The target is a DUF4936 family protein from Leeia.

Target sequence: MSLSLYVYYKVAPTEQAALWPAVQQLQACLTALCQRFELQHRCDDASTWMECYLGITDRDAFQQHMQAALQSIPQPWPARHEEWFTPLDFPQQR

Starting nanobody, numbered sequentially like the target: DVQLVESGGGLVQPGGSLRLSCAASESISSFKAMAWYRQGPGEQRELVAVIAKGGITSYADSVKGRFTISRDNAKNMVYLLMSNLRPEDTAVYYCNRGIKGPWGQGTQVTVSS

Backbone model:
């Protein structure tokens, strides 16, 4: 089963330069547990960032390793809003 | 393109130690992460430990405090030091850069009293 995780938050402009490399470290660690990852910002608001993780097959392991990495990176993280998704198959399963 | 060869497995008694090695055919210094996975009999392959560029490490709960991942960029080697081994650690151990193939042959670790 393939899951997706989207994590979004606001980042004050003065904090963006410090947070960027911290997210790079986090995502480098998590590449061992997903097929693809990205870091995006909202088209209408460059201060809203979204981490995207695609092709996750072990949700518990992913969450555990993410928490460990967040704790080990010496960075004050903004409040993280997490949304988990799975493929929508309803129209195709008739 | 990158060849990864696992070694160092063997038969060991409970409570024992082993050091696994992963030799890469080219420089590992630019890789985002290197990781050890394992697959026990009839089980899915699972992540055991990861070391990311920059040195951040993370471990499966089942091995925390017992296993240590490390790397030597100069030698293009990644290691897994396993201590206080238990029968449930019995598996074929693989190294890789992520969850995609190709996978090597792995190295068998058998923990038996």
């Amino acid at each position: 089963m393939s899951l997706s995780l989207y994590v979004y938050y606001k980042v004050a402009p003065t904090e963006q330069a410090a947070l960027w490399p911290a997210v790079q470290q986090l995502q480098a660690c998590l590449t061992a547990l997903c097929q693809r990852f990205e870091l995006q910002h909202r088209c209408d608001d460059a201060s809203t960032w979204m981490e995207c993780y695609l092709g996750i097959t072990d949700r518990d392991a992913f969450q555990q390793h993410m928490q460990a990495a967040l704790q080990s990176i010496p960075q004050p993280w903004p409040a993280r809003h997490e949304e988990w998704f799975t493929p929508l198959d309803f129209p195709q399963q008739r | 393109d990158v060849q990864l060869v696992e070694s160092g497995g063997g038969l060991v008694q409970p409570g024992g130690s082993l050091r696994l090695s992963c030799a890469a055919s080219e420089s590992i210094s630019s890789f985002k992460a290197m990781a050890w996975y394992r697959q026990g009999p009839g089980e899915q392959r699972e992540l055991v430990a990861v070391i990311a560029k920059g040195g951040i490490t993370s471990y499966a709960d089942s091995v925390k405090g017992r296993f240590t991942i490390s790397r030597d960029n100069a030698k293009n080697m990644v290691y897994l030091l396993m201590s206080n081994l238990r029968p449930e650690d019995t598996a074929v151990y693989y190294c890789n850069r992520g969850i995609k193939g190709p996978w090597g042959q792995g190295t068998q670790v058998t923990v038996s009293s």

All structures and binding effects described here were predicted by computer, not measured in a lab.

## Variant 1: K32R/I56L/Y59R

K32R/I56L/Y59R increased predicted affinity over the starting nanobody and became the best design so far. In CDR2, Leu56 kept isoleucine's contacts with target Gln25 and Ile73 and also reached Cys29. Arg32 in CDR1 still lay against target Ala28 and Phe37, and Arg59 in CDR2 preserved a backbone hydrogen bond to Gln64. Elsewhere, binder Val50 met target Cys29, and binder Lys100 hydrogen-bonded to the backbone of Gln35. Closer packing may have helped, but no single substitution can take the credit.

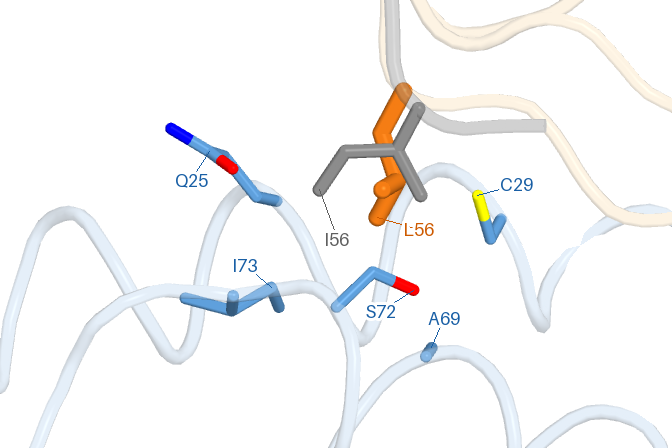
I56L near target Gln25, Cys29 and Ile73, with the old side chain gray, the new one orange and target residues blue. The close-ups each come from a single predicted structure, whose polar contacts are dashed; the discussion ignores those that don't recur across predictions.

## Variant 2: A52L

With A52L, predicted binding was much weaker. The CDR2 alanine had sat against Ala28 and Cys29 on a target helix, and the leucine version could not be placed reliably. A spot that suits a methyl group probably has little room for more.

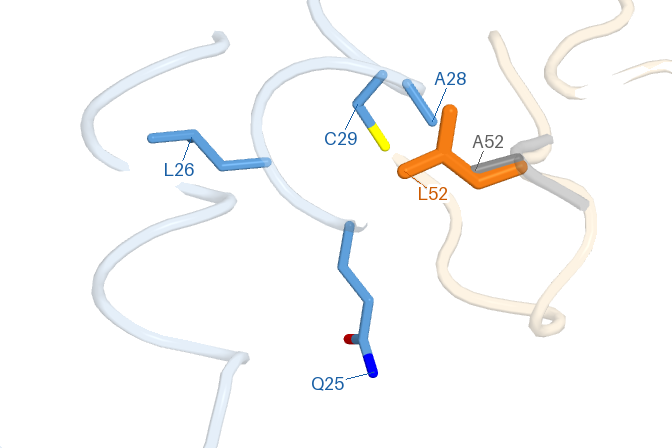
A52L laid onto the earlier pose, near target Gln25, Ala28 and Cys29.

## Variant 3: V50M/S58K/R59S

Predicted affinity fell sharply with V50M/S58K/R59S, all in CDR2. Val50 had contacted target Cys29 and Ala32, Ser58 had hydrogen-bonded to His65, and Arg59 had bonded to Gln64 through its backbone. No dependable complex emerged. The longer methionine and lysine may have crowded the helices, though the effects cannot be separated.

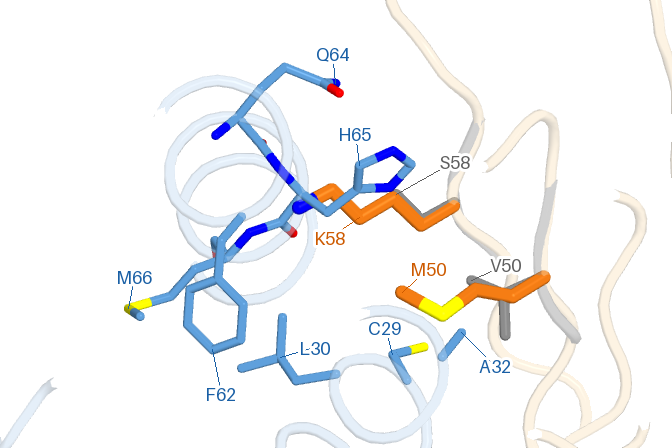
V50M and S58K laid onto the earlier pose, near target Cys29, Ala32 and His65.

## Variant 4: L56K

L56K greatly weakened predicted binding and left the binder's position uncertain. Leu56 had nestled among target Gln25, Cys29 and Ile73. Lysine likely brought a charge to a largely nonpolar patch with nothing to balance it.

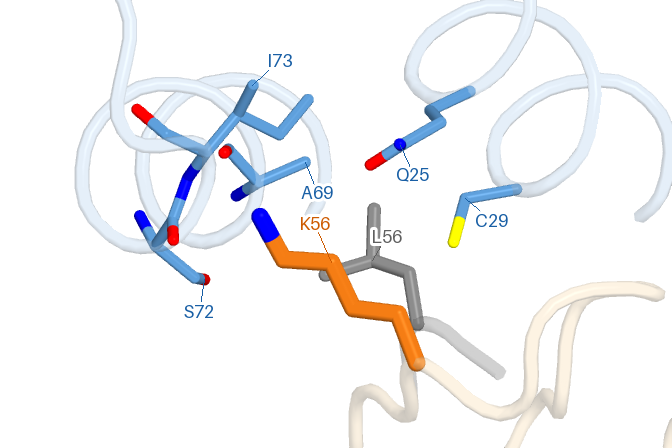
L56K laid onto the earlier pose, near target Gln25, Cys29 and Ile73.

## Variant 5: I99W

I99W, in CDR3, caused a large decrease in predicted affinity. Isoleucine had rested on target Leu33, Cys34 and Gln35, whereas tryptophan touched Ala32 and hydrogen-bonded to target Thr57. The neighboring binder Lys100 lost its hold on Gln35. The bulky ring apparently disturbed more than its new bond repaid.

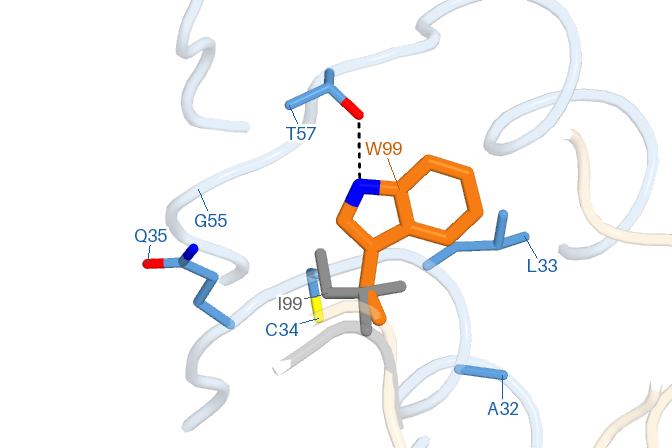
I99W near target Ala32, Leu33, Gln35 and Thr57.

## Variant 6: S58Y

Binding was predicted to be far weaker with S58Y, which yielded no trustworthy pose. Binder Ser58 had both touched and hydrogen-bonded to target His65. Tyrosine also has a hydroxyl, but carries it on a ring that probably reaches too far for this spacing.

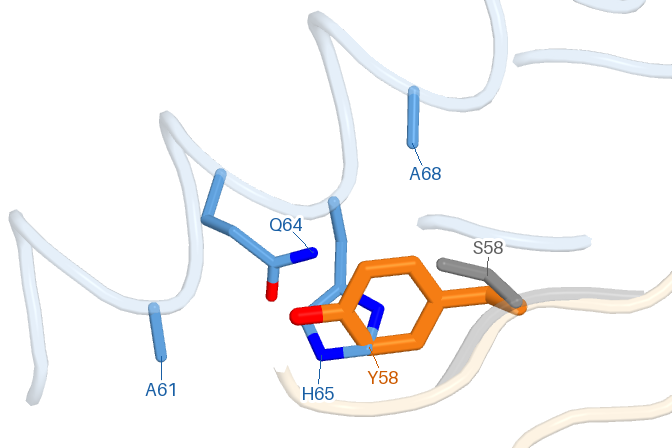
S58Y laid onto the earlier pose, near target Gln64, His65 and Ala68.

## Variant 7: R32G/I99F/K100G

R32G/I99F/K100G lowered predicted affinity steeply, and the complex became uncertain. The glycines removed binder side chains that had met target Ala28, Phe37 and Gln35, while phenylalanine put a ring where Ile99 had lain along Leu33, Cys34 and Gln35. Lost packing, looser loops or added bulk could each have contributed.

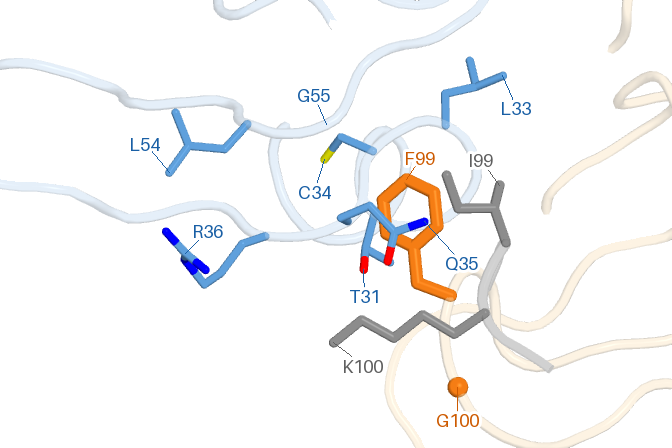
I99F and K100G laid onto the earlier pose, near target Leu33, Cys34 and Gln35.

## Variant 8: L56Q/S58N/G98R

For L56Q/S58N/G98R, predicted binding was much weaker, with no reliable placement. Glutamine made the residue facing target Cys29 and Ile73 polar, and asparagine altered the partner of His65. Arginine replaced a CDR3 glycine that had only grazed target Thr31 and Ala32. Any of these could have been responsible.

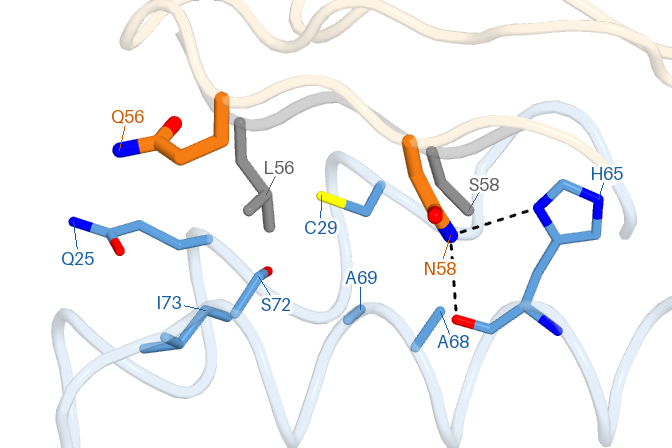
L56Q and S58N near target Gln25, Cys29, His65 and Ile73.

## Variant 9: A33F

A33F brought a large drop in predicted affinity. This CDR1 alanine had only brushed target Ala28 and Thr31, yet with phenylalanine the binder found no convincing pose. Light contact does not necessarily mean spare room, and the ring may have collided with the helix.

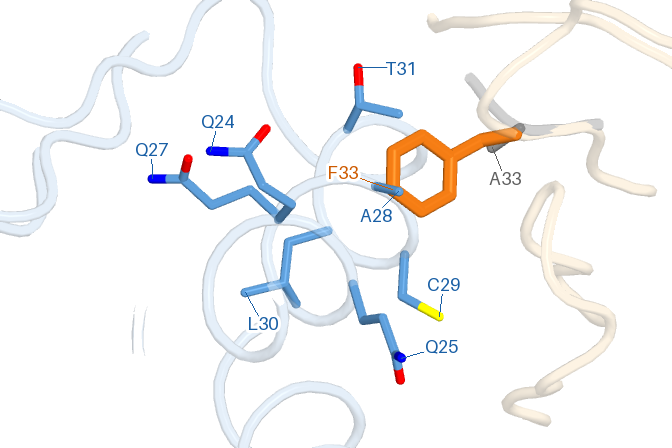
A33F laid onto the earlier pose, near target Ala28 and Thr31.

## Variant 10: R32S/A52I/I99Q

Predicted binding weakened greatly with R32S/A52I/I99Q, and the pose was unreliable. Serine shortened the side chain that had reached target Phe37, isoleucine added bulk beside Ala28 and Cys29, and glutamine replaced a nonpolar contact with Leu33. Crowding at binder position 52 would fit the A52L result, but was not isolated here.

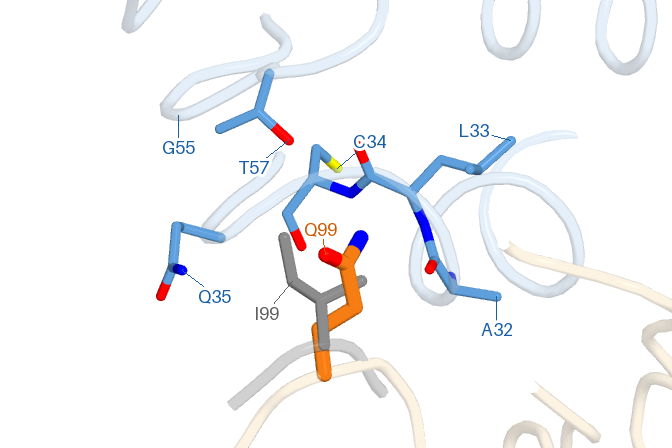
I99Q laid onto the earlier pose, near target Leu33, Cys34 and Gln35.

## Variant 11: R32H/L56N/S58A

R32H/L56N/S58A was predicted to bind far more weakly. Histidine shortened the reach toward target Phe37, asparagine put an amide by Ile73, and alanine removed the hydroxyl available to His65. Without a credible complex, it was unclear which mattered most.

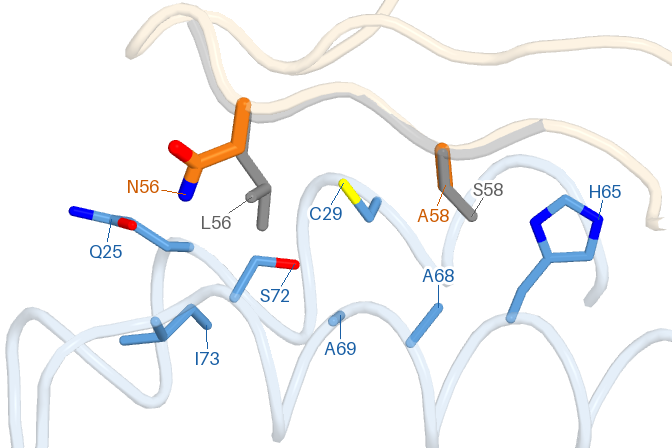
L56N and S58A laid onto the earlier pose, near target Cys29, His65 and Ile73.

## Variant 12: G98S

G98S decreased predicted affinity. Binder Gly98 had skimmed target Thr31 and Ala32, but serine skimmed only Thr31, and binder Ile99 lost contact with Gln35. Glycine's small size or backbone freedom may help CDR3 settle here.

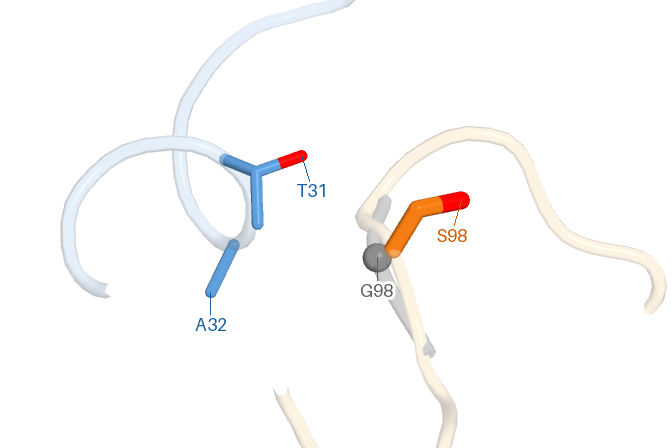
G98S near target Thr31 and Ala32.

## Variant 13: A33Q

Predicted affinity dropped substantially with A33Q, leaving no well-defined complex. Like phenylalanine, glutamine is much larger than the binder alanine that had sat near target Ala28 and Thr31. The similar outcomes for such different chemistries suggest a size limit.

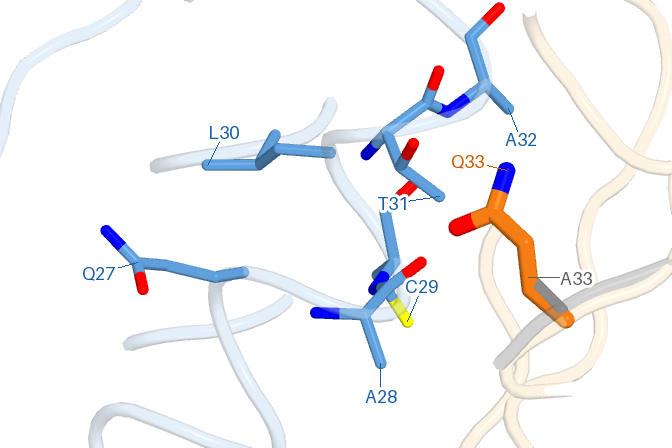
A33Q laid onto the earlier pose, near target Ala28, Thr31 and Ala32.

## Variant 14: R97Y

R97Y gave weaker predicted binding. The CDR3 arginine had made only glancing contact with target Thr31, and tyrosine made no lasting contact. Binder Leu56 also lost touch with target Gln25. The effect may have been indirect, as the local contacts explain little.

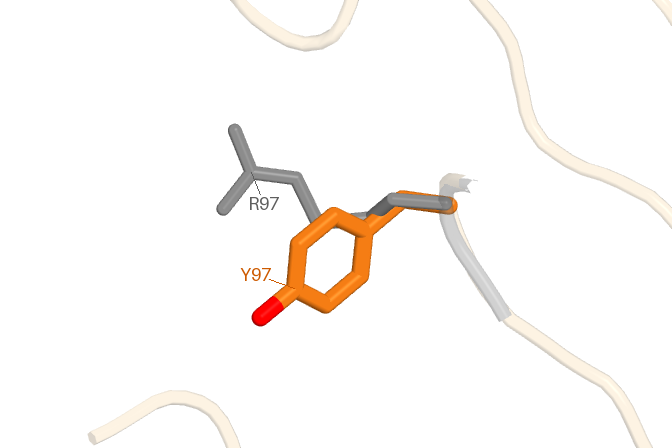
R97Y, with no target residue close enough to be drawn.

## Variant 15: L56Y

With L56Y, predicted affinity decreased sharply and the binding pose was in doubt. The space among target Gln25, Cys29 and Ile73 had accepted isoleucine and leucine. A broad ring with a polar tip was probably a poor fit.

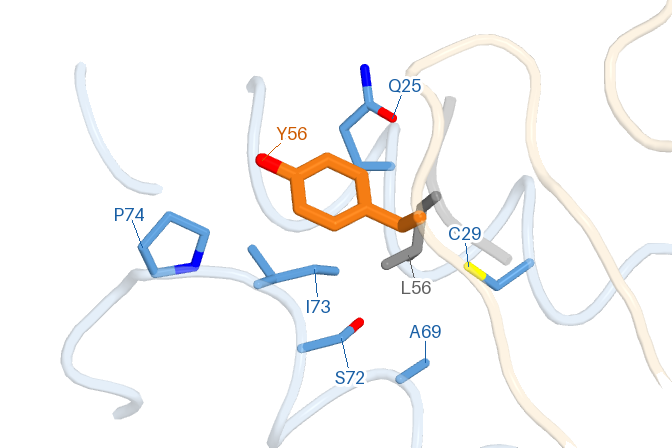
L56Y near target Gln25, Cys29 and Ile73.

## Variant 16: R32M/L56V/G98T

R32M/L56V/G98T made predicted binding much weaker, and the nanobody shifted on the target. Binder Met32 touched Ala28 and Cys29 instead of Ala28 and Phe37, while Thr98 pressed against Thr31. Val56 left leucine's site for target Gln64 and Ala68. Binder Val50 traded Cys29 for Leu33 and His65, and framework Leu47 lost Ala32 and His65. With the whole interface rearranged, no one substitution could be blamed.

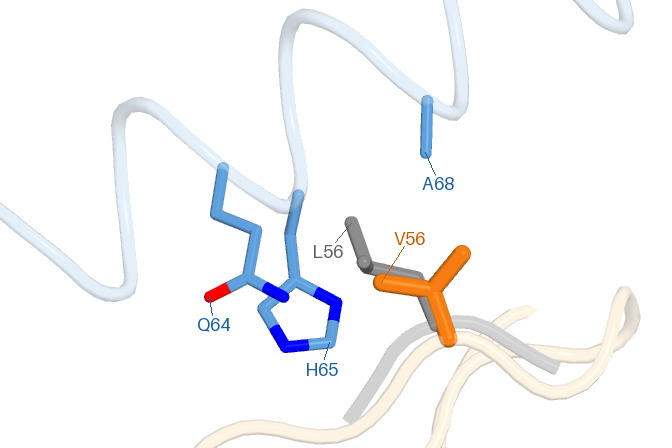
L56V near target Gln64, His65 and Ala68, with the old binder laid onto the new pose.

## Variant 17: L56V

L56V alone strengthened predicted binding and was carried forward. Valine kept leucine's contacts with target Gln25 and Ile73, exchanged Cys29 for Ala69, and added a backbone hydrogen bond to Gln25. Binder Ala33 now rested on Ala28, Ala52 reached Gln25, and the Leu47 backbone bonded to His65, although binder Tyr37, Leu47 and Val50 lost contact with target Ala32.

The shorter side chain may have let CDR2 sit closer. The result also suggests that variant 16 suffered from R32M, G98T or their combination with valine.

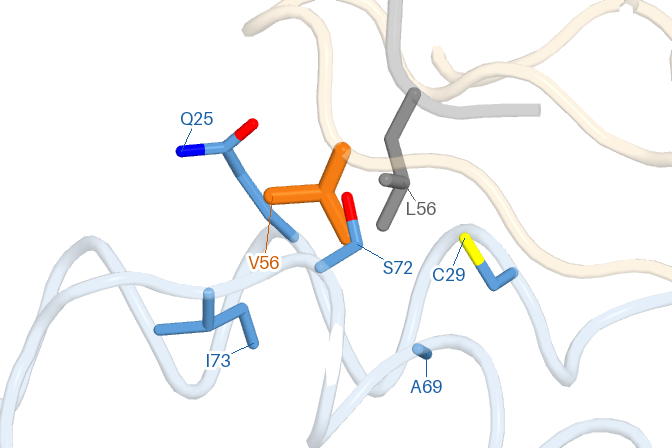
L56V near target Gln25, Ala69 and Ile73.

## What the predictions favor

Variant 17 was the best overall, carrying K32R/I56V/Y59R relative to the start. Its predicted binding was far stronger than the starting nanobody's, and its interface was modelled with confidence.

Final sequence: DVQLVESGGGLVQPGGSLRLSCAASESISSFRAMAWYRQGPGEQRELVAVIAKGGVTSRADSVKGRFTISRDNAKNMVYLLMSNLRPEDTAVYYCNRGIKGPWGQGTQVTVSS

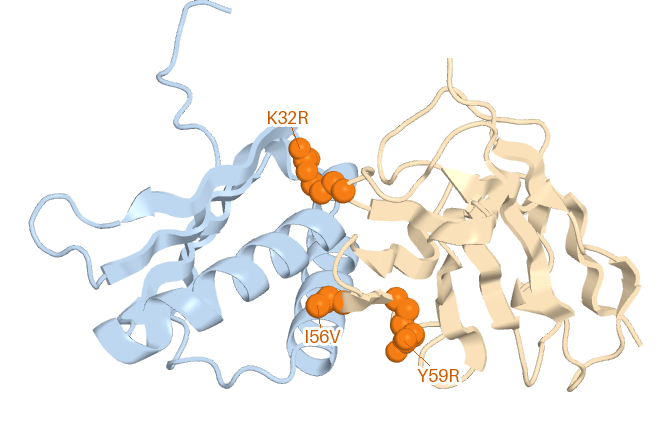
The final complex, with the target pale blue, the binder pale orange and side chains that differ from the start as orange spheres.

The predictions favor compact side chains against this target's helices. Binder position 56 needs a branched, nonpolar residue facing target Gln25, Ala69 and Ile73, with valine preferred. Small residues suit the other close approaches: binder Ala33 at Ala28, Ala52 at Gln25, Ser58 with its hydrogen bond to His65, and Gly98 with its backbone bond to Ala32.

Around these, binder Val50 meets Cys29, Leu47 covers Leu33 and His65, and Asp61 contacts Gln64, while the backbones of Gly55 and Thr57 bond to Gln25 and Ser72. The long Arg32 reaches target Ala28 and Phe37, though it was never changed alone. Arg97 and Ile99 also seem worth keeping, since aromatic replacements lowered predicted affinity.

Avoid extra bulk at binder positions 33, 52, 58 and 99, lysine or tyrosine at 56, and even a small side chain at 98.